# A minibinder against a Clostridiales DUF4177 protein

The target was a DUF4177 domain-containing protein from a Clostridiales bacterium, possibly a single domain of it: MEEHELRSILKRFADSGWELISLPANAYLCGESCKDELISAVEQANEECGSCGCEYDALYRRFFALKHVL

The starting design was an 87-residue minibinder: SRQAELQEAAERIFIPMRRMMEAGRSSDASILQRARHLLEYHAREFGFSESDAREVIARAAELVREAGIEDESIRERMLAVLRALAQ

The two are predicted to dock like this:
């Protein structure tokens, strides 16, 4: 349940067209051991665009709530 | 009002573009795609026409010119991205 939701969020990041989050999200989904890099990238994305008023604002917050699953 | 909505959308594009440019962690192509996503999202949210969407871009460009960005390279790159967004 939580793992499915986390993977769904990561697919959204992978398909975002924003390499800051798409590259580490793709790497993780492909089985690479990169959780620290992924967390750091999403933290940076949230800093740059976490209050833009679009649906990604909530995805960053939900990712942080689910990051223990990584 | 529609004028307040246009200005809000312009600010919601300008602010993250500036932060992304200053952070230096994203290519201009990625910044363009992020800006396009934001424009499309807010146009759907507010019911903007194509004319309104072009006005949002023009307002974002004015924000760039008015922001006092000292780094000329960043200012020019932001304007170039907004020109590409208008196409």
């Amino acid at each position: 349940m939580e793992e499915h939701e986390l993977r769904s969020i990561l697919k959204r990041f992978a398909d975002s067209g924003w390499e800051l989050i798409s590259l580490p999200a793709n790497a993780y989904l492909c089985g690479e051991s990169c959780k620290d890099e992924l967390i750091s990238a999403v933290e940076q994305a949230n800093e740059e665009c976490g209050s833009c008023g679009c649906e990604y604002d909530a995805l960053y917050r939900r990712f942080f709530a689910l990051k223990h699953v990584l | 009002s529609r004028q307040a909505e246009l200005q809000e959308a312009a600010e919601r594009i300008f602010i993250p573009m500036r932060r992304m440019m200053e952070a230096g962690r994203s290519s201009d192509a990625s910044i363009l795609q992020r800006a396009r996503h934001l424009l499309e999202y807010h146009a759907r949210e507010f019911g903007f026409s194509e004319s309104d969407a072009r006005e949002v871009i023009a307002r974002a460009a004015e924000l760039v010119r008015e922001a006092g960005i000292e780094d000329e390279s960043i200012r020019e790159r932001m304007l170039a991205v907004l020109r590409a967004l208008a196409q």

The site combined a cysteine-rich target loop (C49, S51, C52, G53, C54), a second loop carrying G17 and W18, and helical residues including E19, Q44, E48, E55 and Y56. The binder met this partly hydrophobic, partly acidic surface with its first two helices and the loop between them.

Every structure and binding outcome here was computed, not measured. Each variant was made from the working design, the best so far, and compared with it. All edits are to the binder.

## Around the cysteine-rich loop

The first variant combined R12Q and Y41I. R12, on helix 1, had rested against target C52 and G53, and Y41, on helix 2, against target G53, C54 and E55. The result was a much poorer predicted binder, with no reliable placement on the target. Shortening side chains on both sides of the loop may have left it too little cover.

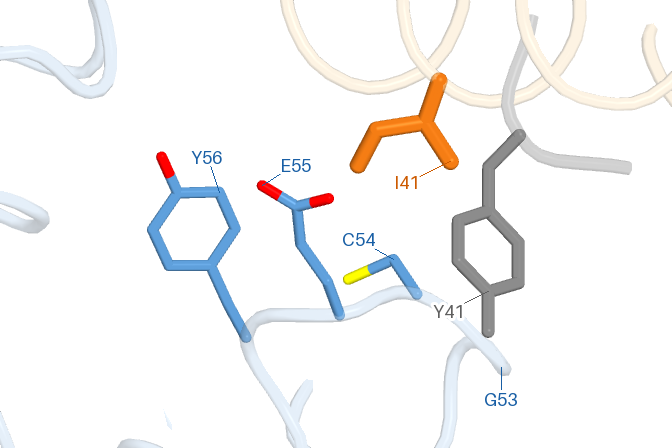
Y41I beside target G53, C54, E55 and Y56, with the old side chain gray, the new one orange and target residues blue. Throughout, dashed lines are the polar contacts of just the one model drawn; the text goes by what most predictions agree on, which may be fewer bonds.

H37N and Y41H both changed helix 2. H37 had touched target C54 and Y56 and hydrogen-bonded to E55, next to the patch under Y41. This too was a much poorer predicted binder, and its pose was uncertain. Asparagine may not reach as far as histidine, and histidine offers less surface than tyrosine, so either edit could have been responsible.

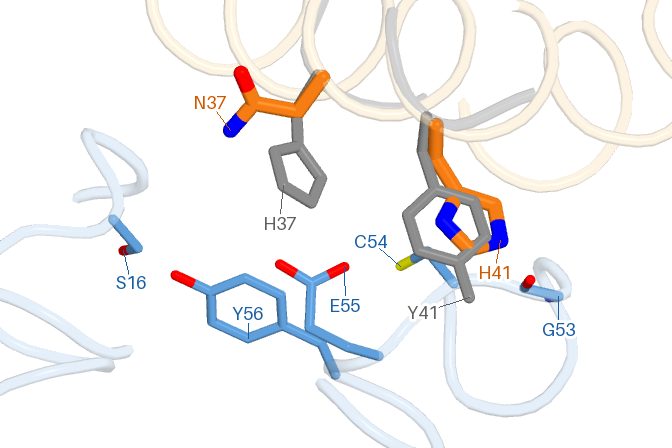
H37N and Y41H, overlaid on the earlier pose, near target S16, G53, C54, E55 and Y56.

## Between E19, E48 and C52 of the target

R19K was paired with S30D. R19, on helix 1, had lain against target E48. S30, on helix 2, had touched target W18 and hydrogen-bonded to E19 and the backbone of G17. The pair made a better predicted binder and entered the working design.

K19 kept the positive charge and the contact with target E48. D30 lay against target W18 and E19 and bonded to the E19 backbone, while binder S27 lost a hydrogen bond to that glutamate. Aspartate is a good acceptor for a backbone amide, which may have outweighed the nearby like charge, though the gain could also have come from K19.

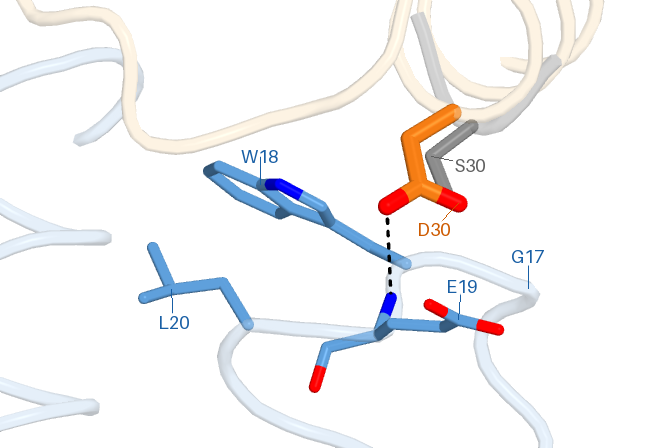
S30D with target G17, W18, E19 and L20.

R12E and K19F replaced the helix 1 residues touching target C52 and G53, and target E48, respectively. Predicted binding was much poorer, and no dependable complex emerged. Removing two positive charges and adding a negative one probably suited this acidic surface badly.

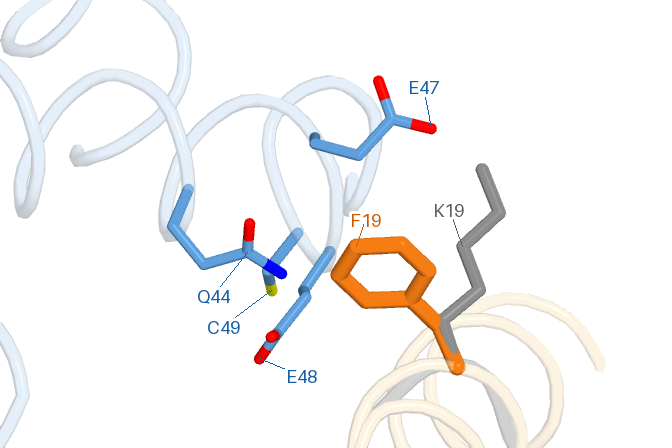
K19F, superposed on the earlier pose, near target Q44, E47, E48 and C49.

Next came P16S and K19A, where the helix 1 proline had sat against target C49 and C52 and the lysine against E48. The variant was a much poorer predicted binder. S16 only grazed the cysteines, although A19 still touched target E48. Binder R12 and R25 gained hydrogen bonds to the target's S51 backbone and Q44, respectively, while binder H42 lost its bond to the C52 backbone. The new bonds apparently could not make up for looser packing or the missing charge.

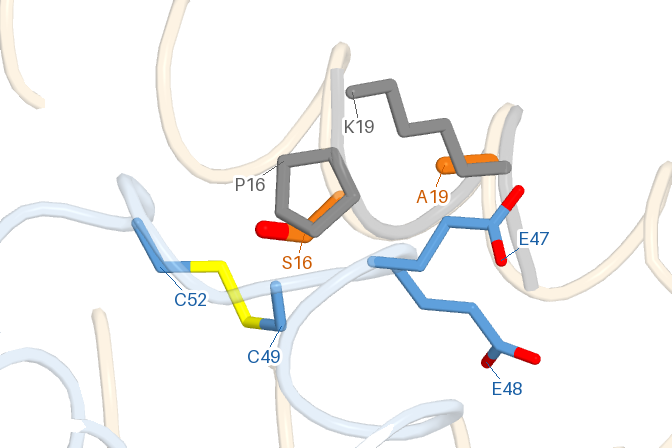
P16S and K19A with target E47, E48, C49 and C52.

## The rim of the interface

R12N changed the residue lying on target C52 and G53, and came with I31V, at a helix 2 position with no steady target contact. This was a better predicted binder, and both edits were kept. N12 touched target C52 and hydrogen-bonded to its backbone, while V31 stayed out of the interface. A short amide plausibly suits an exposed loop backbone, but an indirect contribution from V31 cannot be excluded.

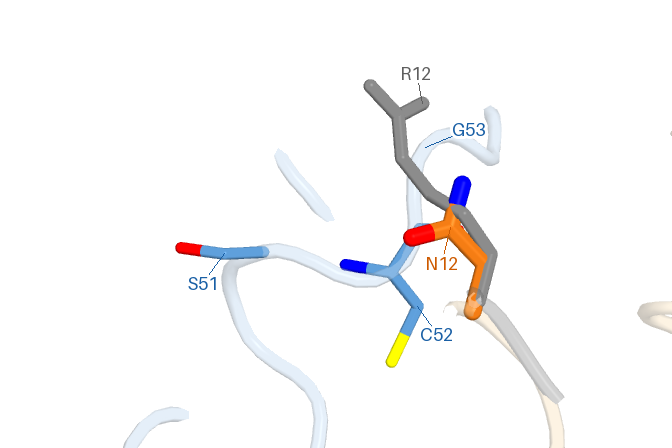
R12N beside target S51, C52 and G53.

R25L altered the binder's loop where it touched target Q44, and Q33N altered helix 2 where it touched target G17. Together they gave a better predicted binder, which became the working design. L25 kept the contact with Q44, and N33 now hydrogen-bonded to the G17 backbone. Glycine leaves its backbone accessible, and the shorter amide may have met it more neatly. Leucine may also have provided packing with less flexibility than arginine.

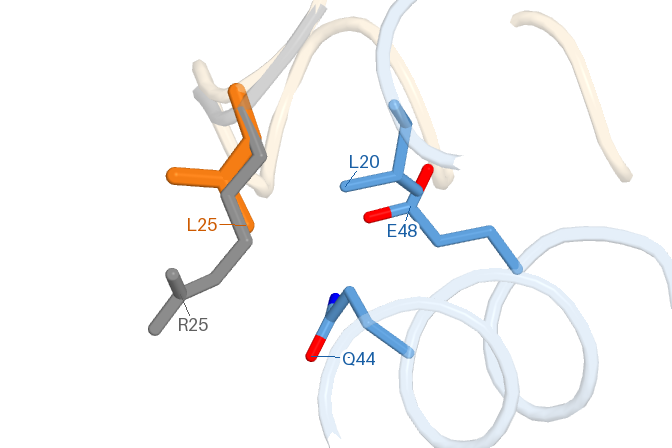
R25L with target L20, Q44 and E48.

## Over the cysteines and their flanks

P16Y and L38F put aromatic rings in place of the proline on target C49 and C52 and the helix 2 leucine on target C52 and C54. The outcome was a much poorer predicted binder. Y16 spread across target E48, C49, S51 and C52 and bonded to the S51 backbone, and F38 reached C49 as well as its old partners. Binder R34, however, lost its contact with C49. The rings may have crowded a snug region, so that broader contact did not mean a better fit.

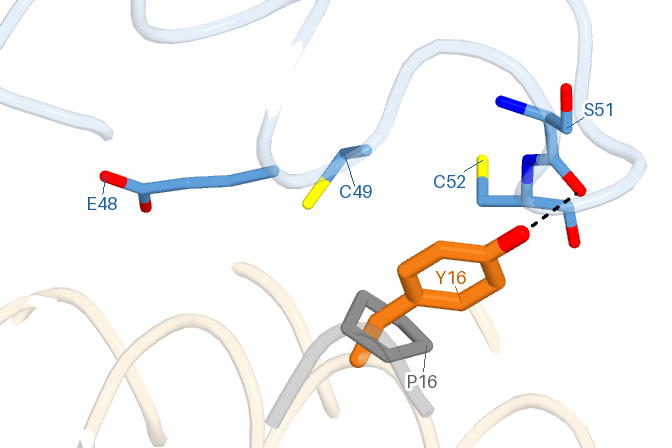
P16Y against target E48, C49, S51 and C52.

K19I was combined with Y41F. The lysine had touched target E48, and the tyrosine by then touched target C54 and E55. Binding was predicted to be much poorer, and the binder could not be placed with confidence. Each edit removed a polar group near a glutamate, which might explain the loss, although neither group had been assigned a hydrogen bond.

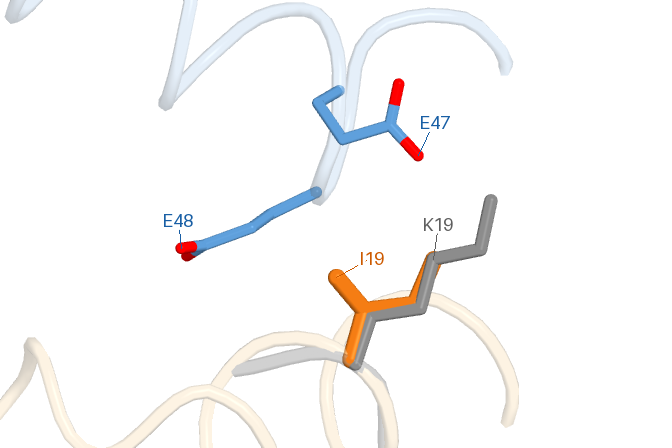
K19I, laid over the earlier pose, near target E47 and E48.

With K19Y and L38I, the edits fell on the contact with target E48 and the contact with C52 and C54. A much poorer predicted binder resulted, without a trustworthy pose. Tyrosine gave up the charge, and isoleucine, branching closer to the backbone, may have fitted the cysteines less well than leucine.

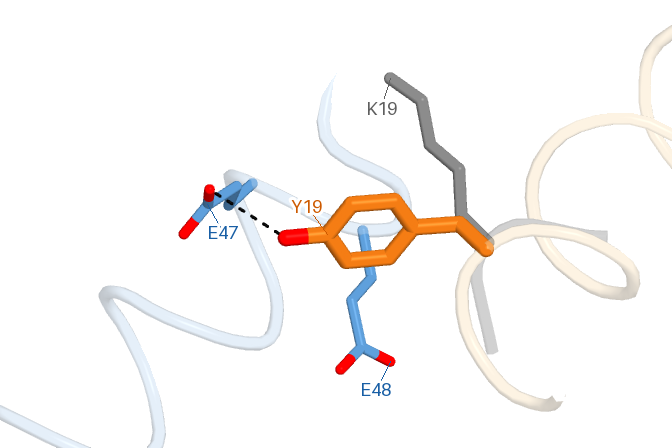
K19Y near target E47 and E48.

## Beside W18 and E48 of the target

A23I enlarged a helix 1 residue that had sat against target E48. Its companion, D30P, replaced the aspartate that touched target W18 and E19 and bonded to the E19 backbone. This variant was a much poorer predicted binder and had no well-defined docking. Isoleucine may have been too bulky, while proline could not supply that side-chain bond and may have disturbed helix 2.

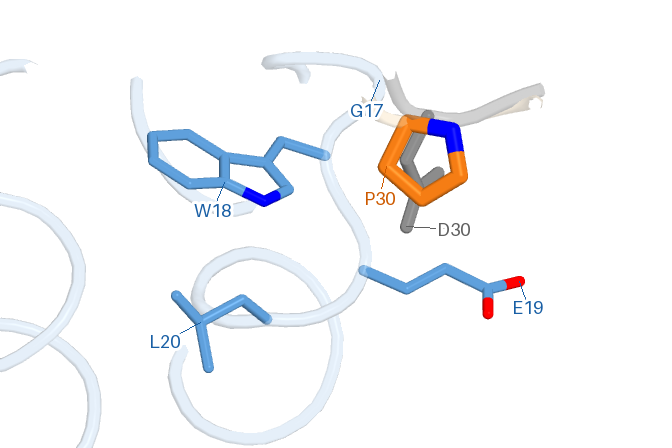
D30P, overlaid on the earlier pose, with target G17, W18, E19 and L20.

D30S restored the original serine beside target W18 and E19, while R34L replaced a helix 2 arginine that had spanned target W18, C49 and Y56. The pair produced a poorer predicted binder. S30 touched W18 and bonded to the target backbone at G17 and E19. Binder S27 regained its bond to E19, and N33 added packing against G17. L34, though, touched only C49. Losing the arginine's reach to the two aromatics is a plausible cause, but reversing S30D may also have contributed.

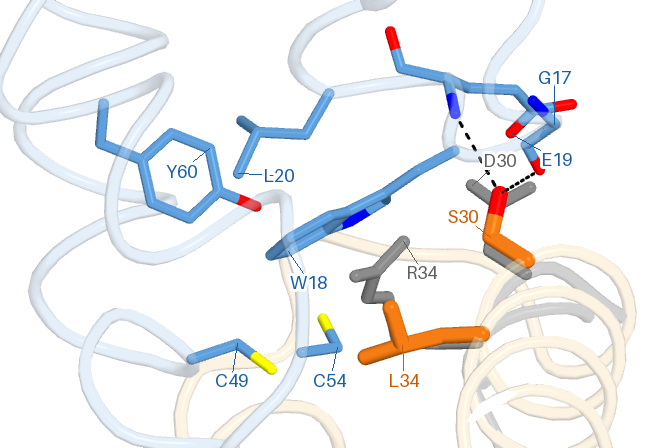
D30S and R34L with target G17, W18, E19, L20, C49, C54 and Y60.

## Across the two binder helices

K19R returned arginine to the position against target E48, and L38T shortened the leucine on target C52 and C54. The variant was a much poorer predicted binder, its position on the target unresolved. Since the starting design had accommodated R19, suspicion falls more on the small, polar threonine, although it was not tested alone.

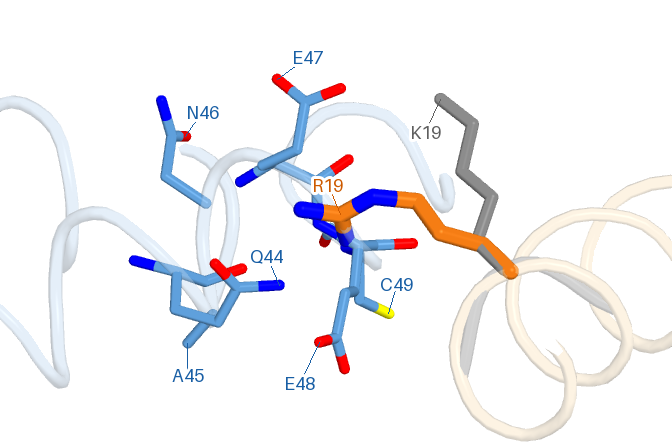
K19R, superposed on the earlier pose, near target Q44, A45, N46, E47, E48 and C49.

P16K and L25Y changed the residues lying on target C49 and C52 and on target Q44. Here the predicted binding was much poorer. Both new side chains kept their predecessors' partners, and binder M20 lost contact with target E48. That small difference does not readily explain so large a drop.

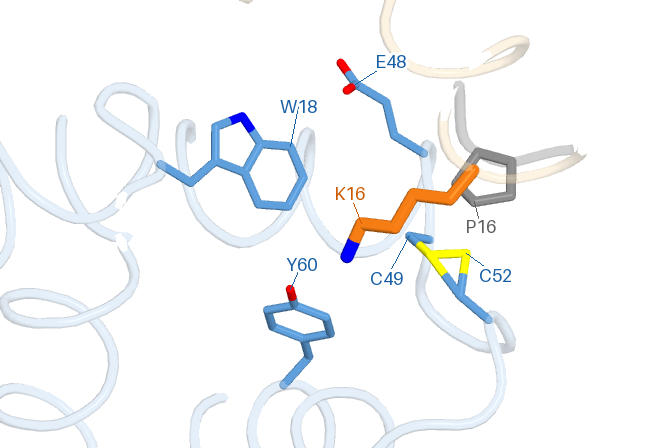
P16K with target W18, E48, C49, C52 and Y60.

N12E and L38Y converged on target C52, where N12 had bonded to the backbone and L38 had made contact alongside C54. They yielded a much poorer predicted binder with no convincing pose. A charged glutamate cannot donate a hydrogen bond as asparagine can, and tyrosine may have been too large for the leucine's space.

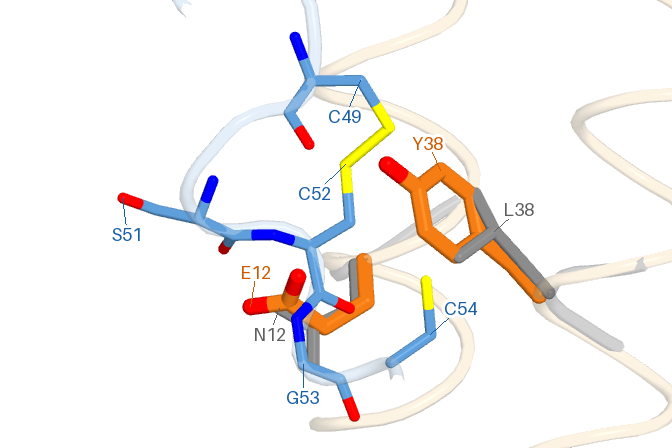
L38Y and N12E, laid over the earlier pose, near target C49, S51, C52, G53 and C54.

N33D and R34Q changed neighbours on helix 2, one bonded to the target's G17 backbone and the other lying across target W18, C49 and Y56. This was a much poorer predicted binder, and its docking was unreliable. The edits removed hydrogen-bond donors, shortened the reach at 34 and made the binder more negative, any of which could have mattered.

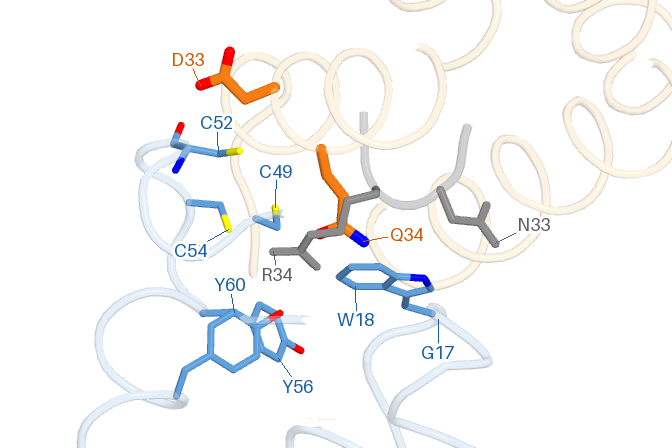
R34Q and N33D with target G17, W18, C49, C52, C54, Y56 and Y60.

## The resulting interface

The best design carried R12N, R19K, R25L, S30D, I31V and Q33N. It was a much better predicted binder than the start, with a confidently modelled interface.

Its sequence was: SRQAELQEAAENIFIPMRKMMEAGLSSDADVLNRARHLLEYHAREFGFSESDAREVIARAAELVREAGIEDESIRERMLAVLRALAQ

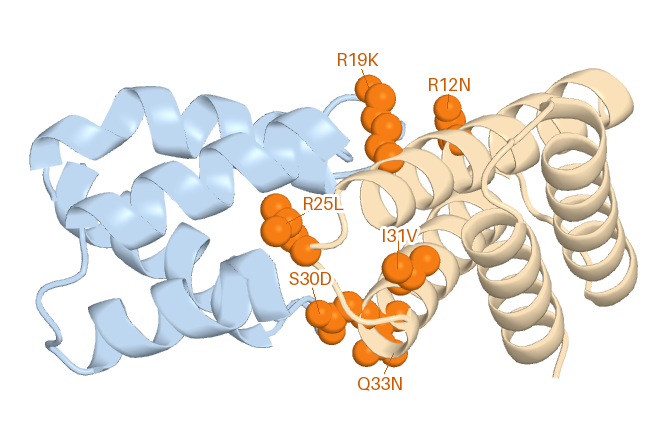
The whole final complex, with the target pale blue, the binder pale orange and the side chains that differ from the start as orange spheres.

Because edits always came in pairs, the preference at any single position remains an inference. The predictions favored compact, nonpolar P16 and L38 over the target's cysteines, with the rings of H37 and Y41 beside target C54 and E55. They favored a long arginine at 34 across target W18, C49 and Y56, and a positive charge at 19, lysine in the best design, beside target E48. Binder M20 and A23 supported that region, S26 bonded to target W18, and leucine at 25 covered target Q44.

Around this centre, the predictions favored short polar side chains that meet the target's backbone: N12 at C52, D30 at E19 and N33 at G17. They argued against enlarging or shrinking the residues over the cysteines, replacing the rings at 37 and 41, removing the positive charge at 19 or 34, and placing an acid at 12 or 33.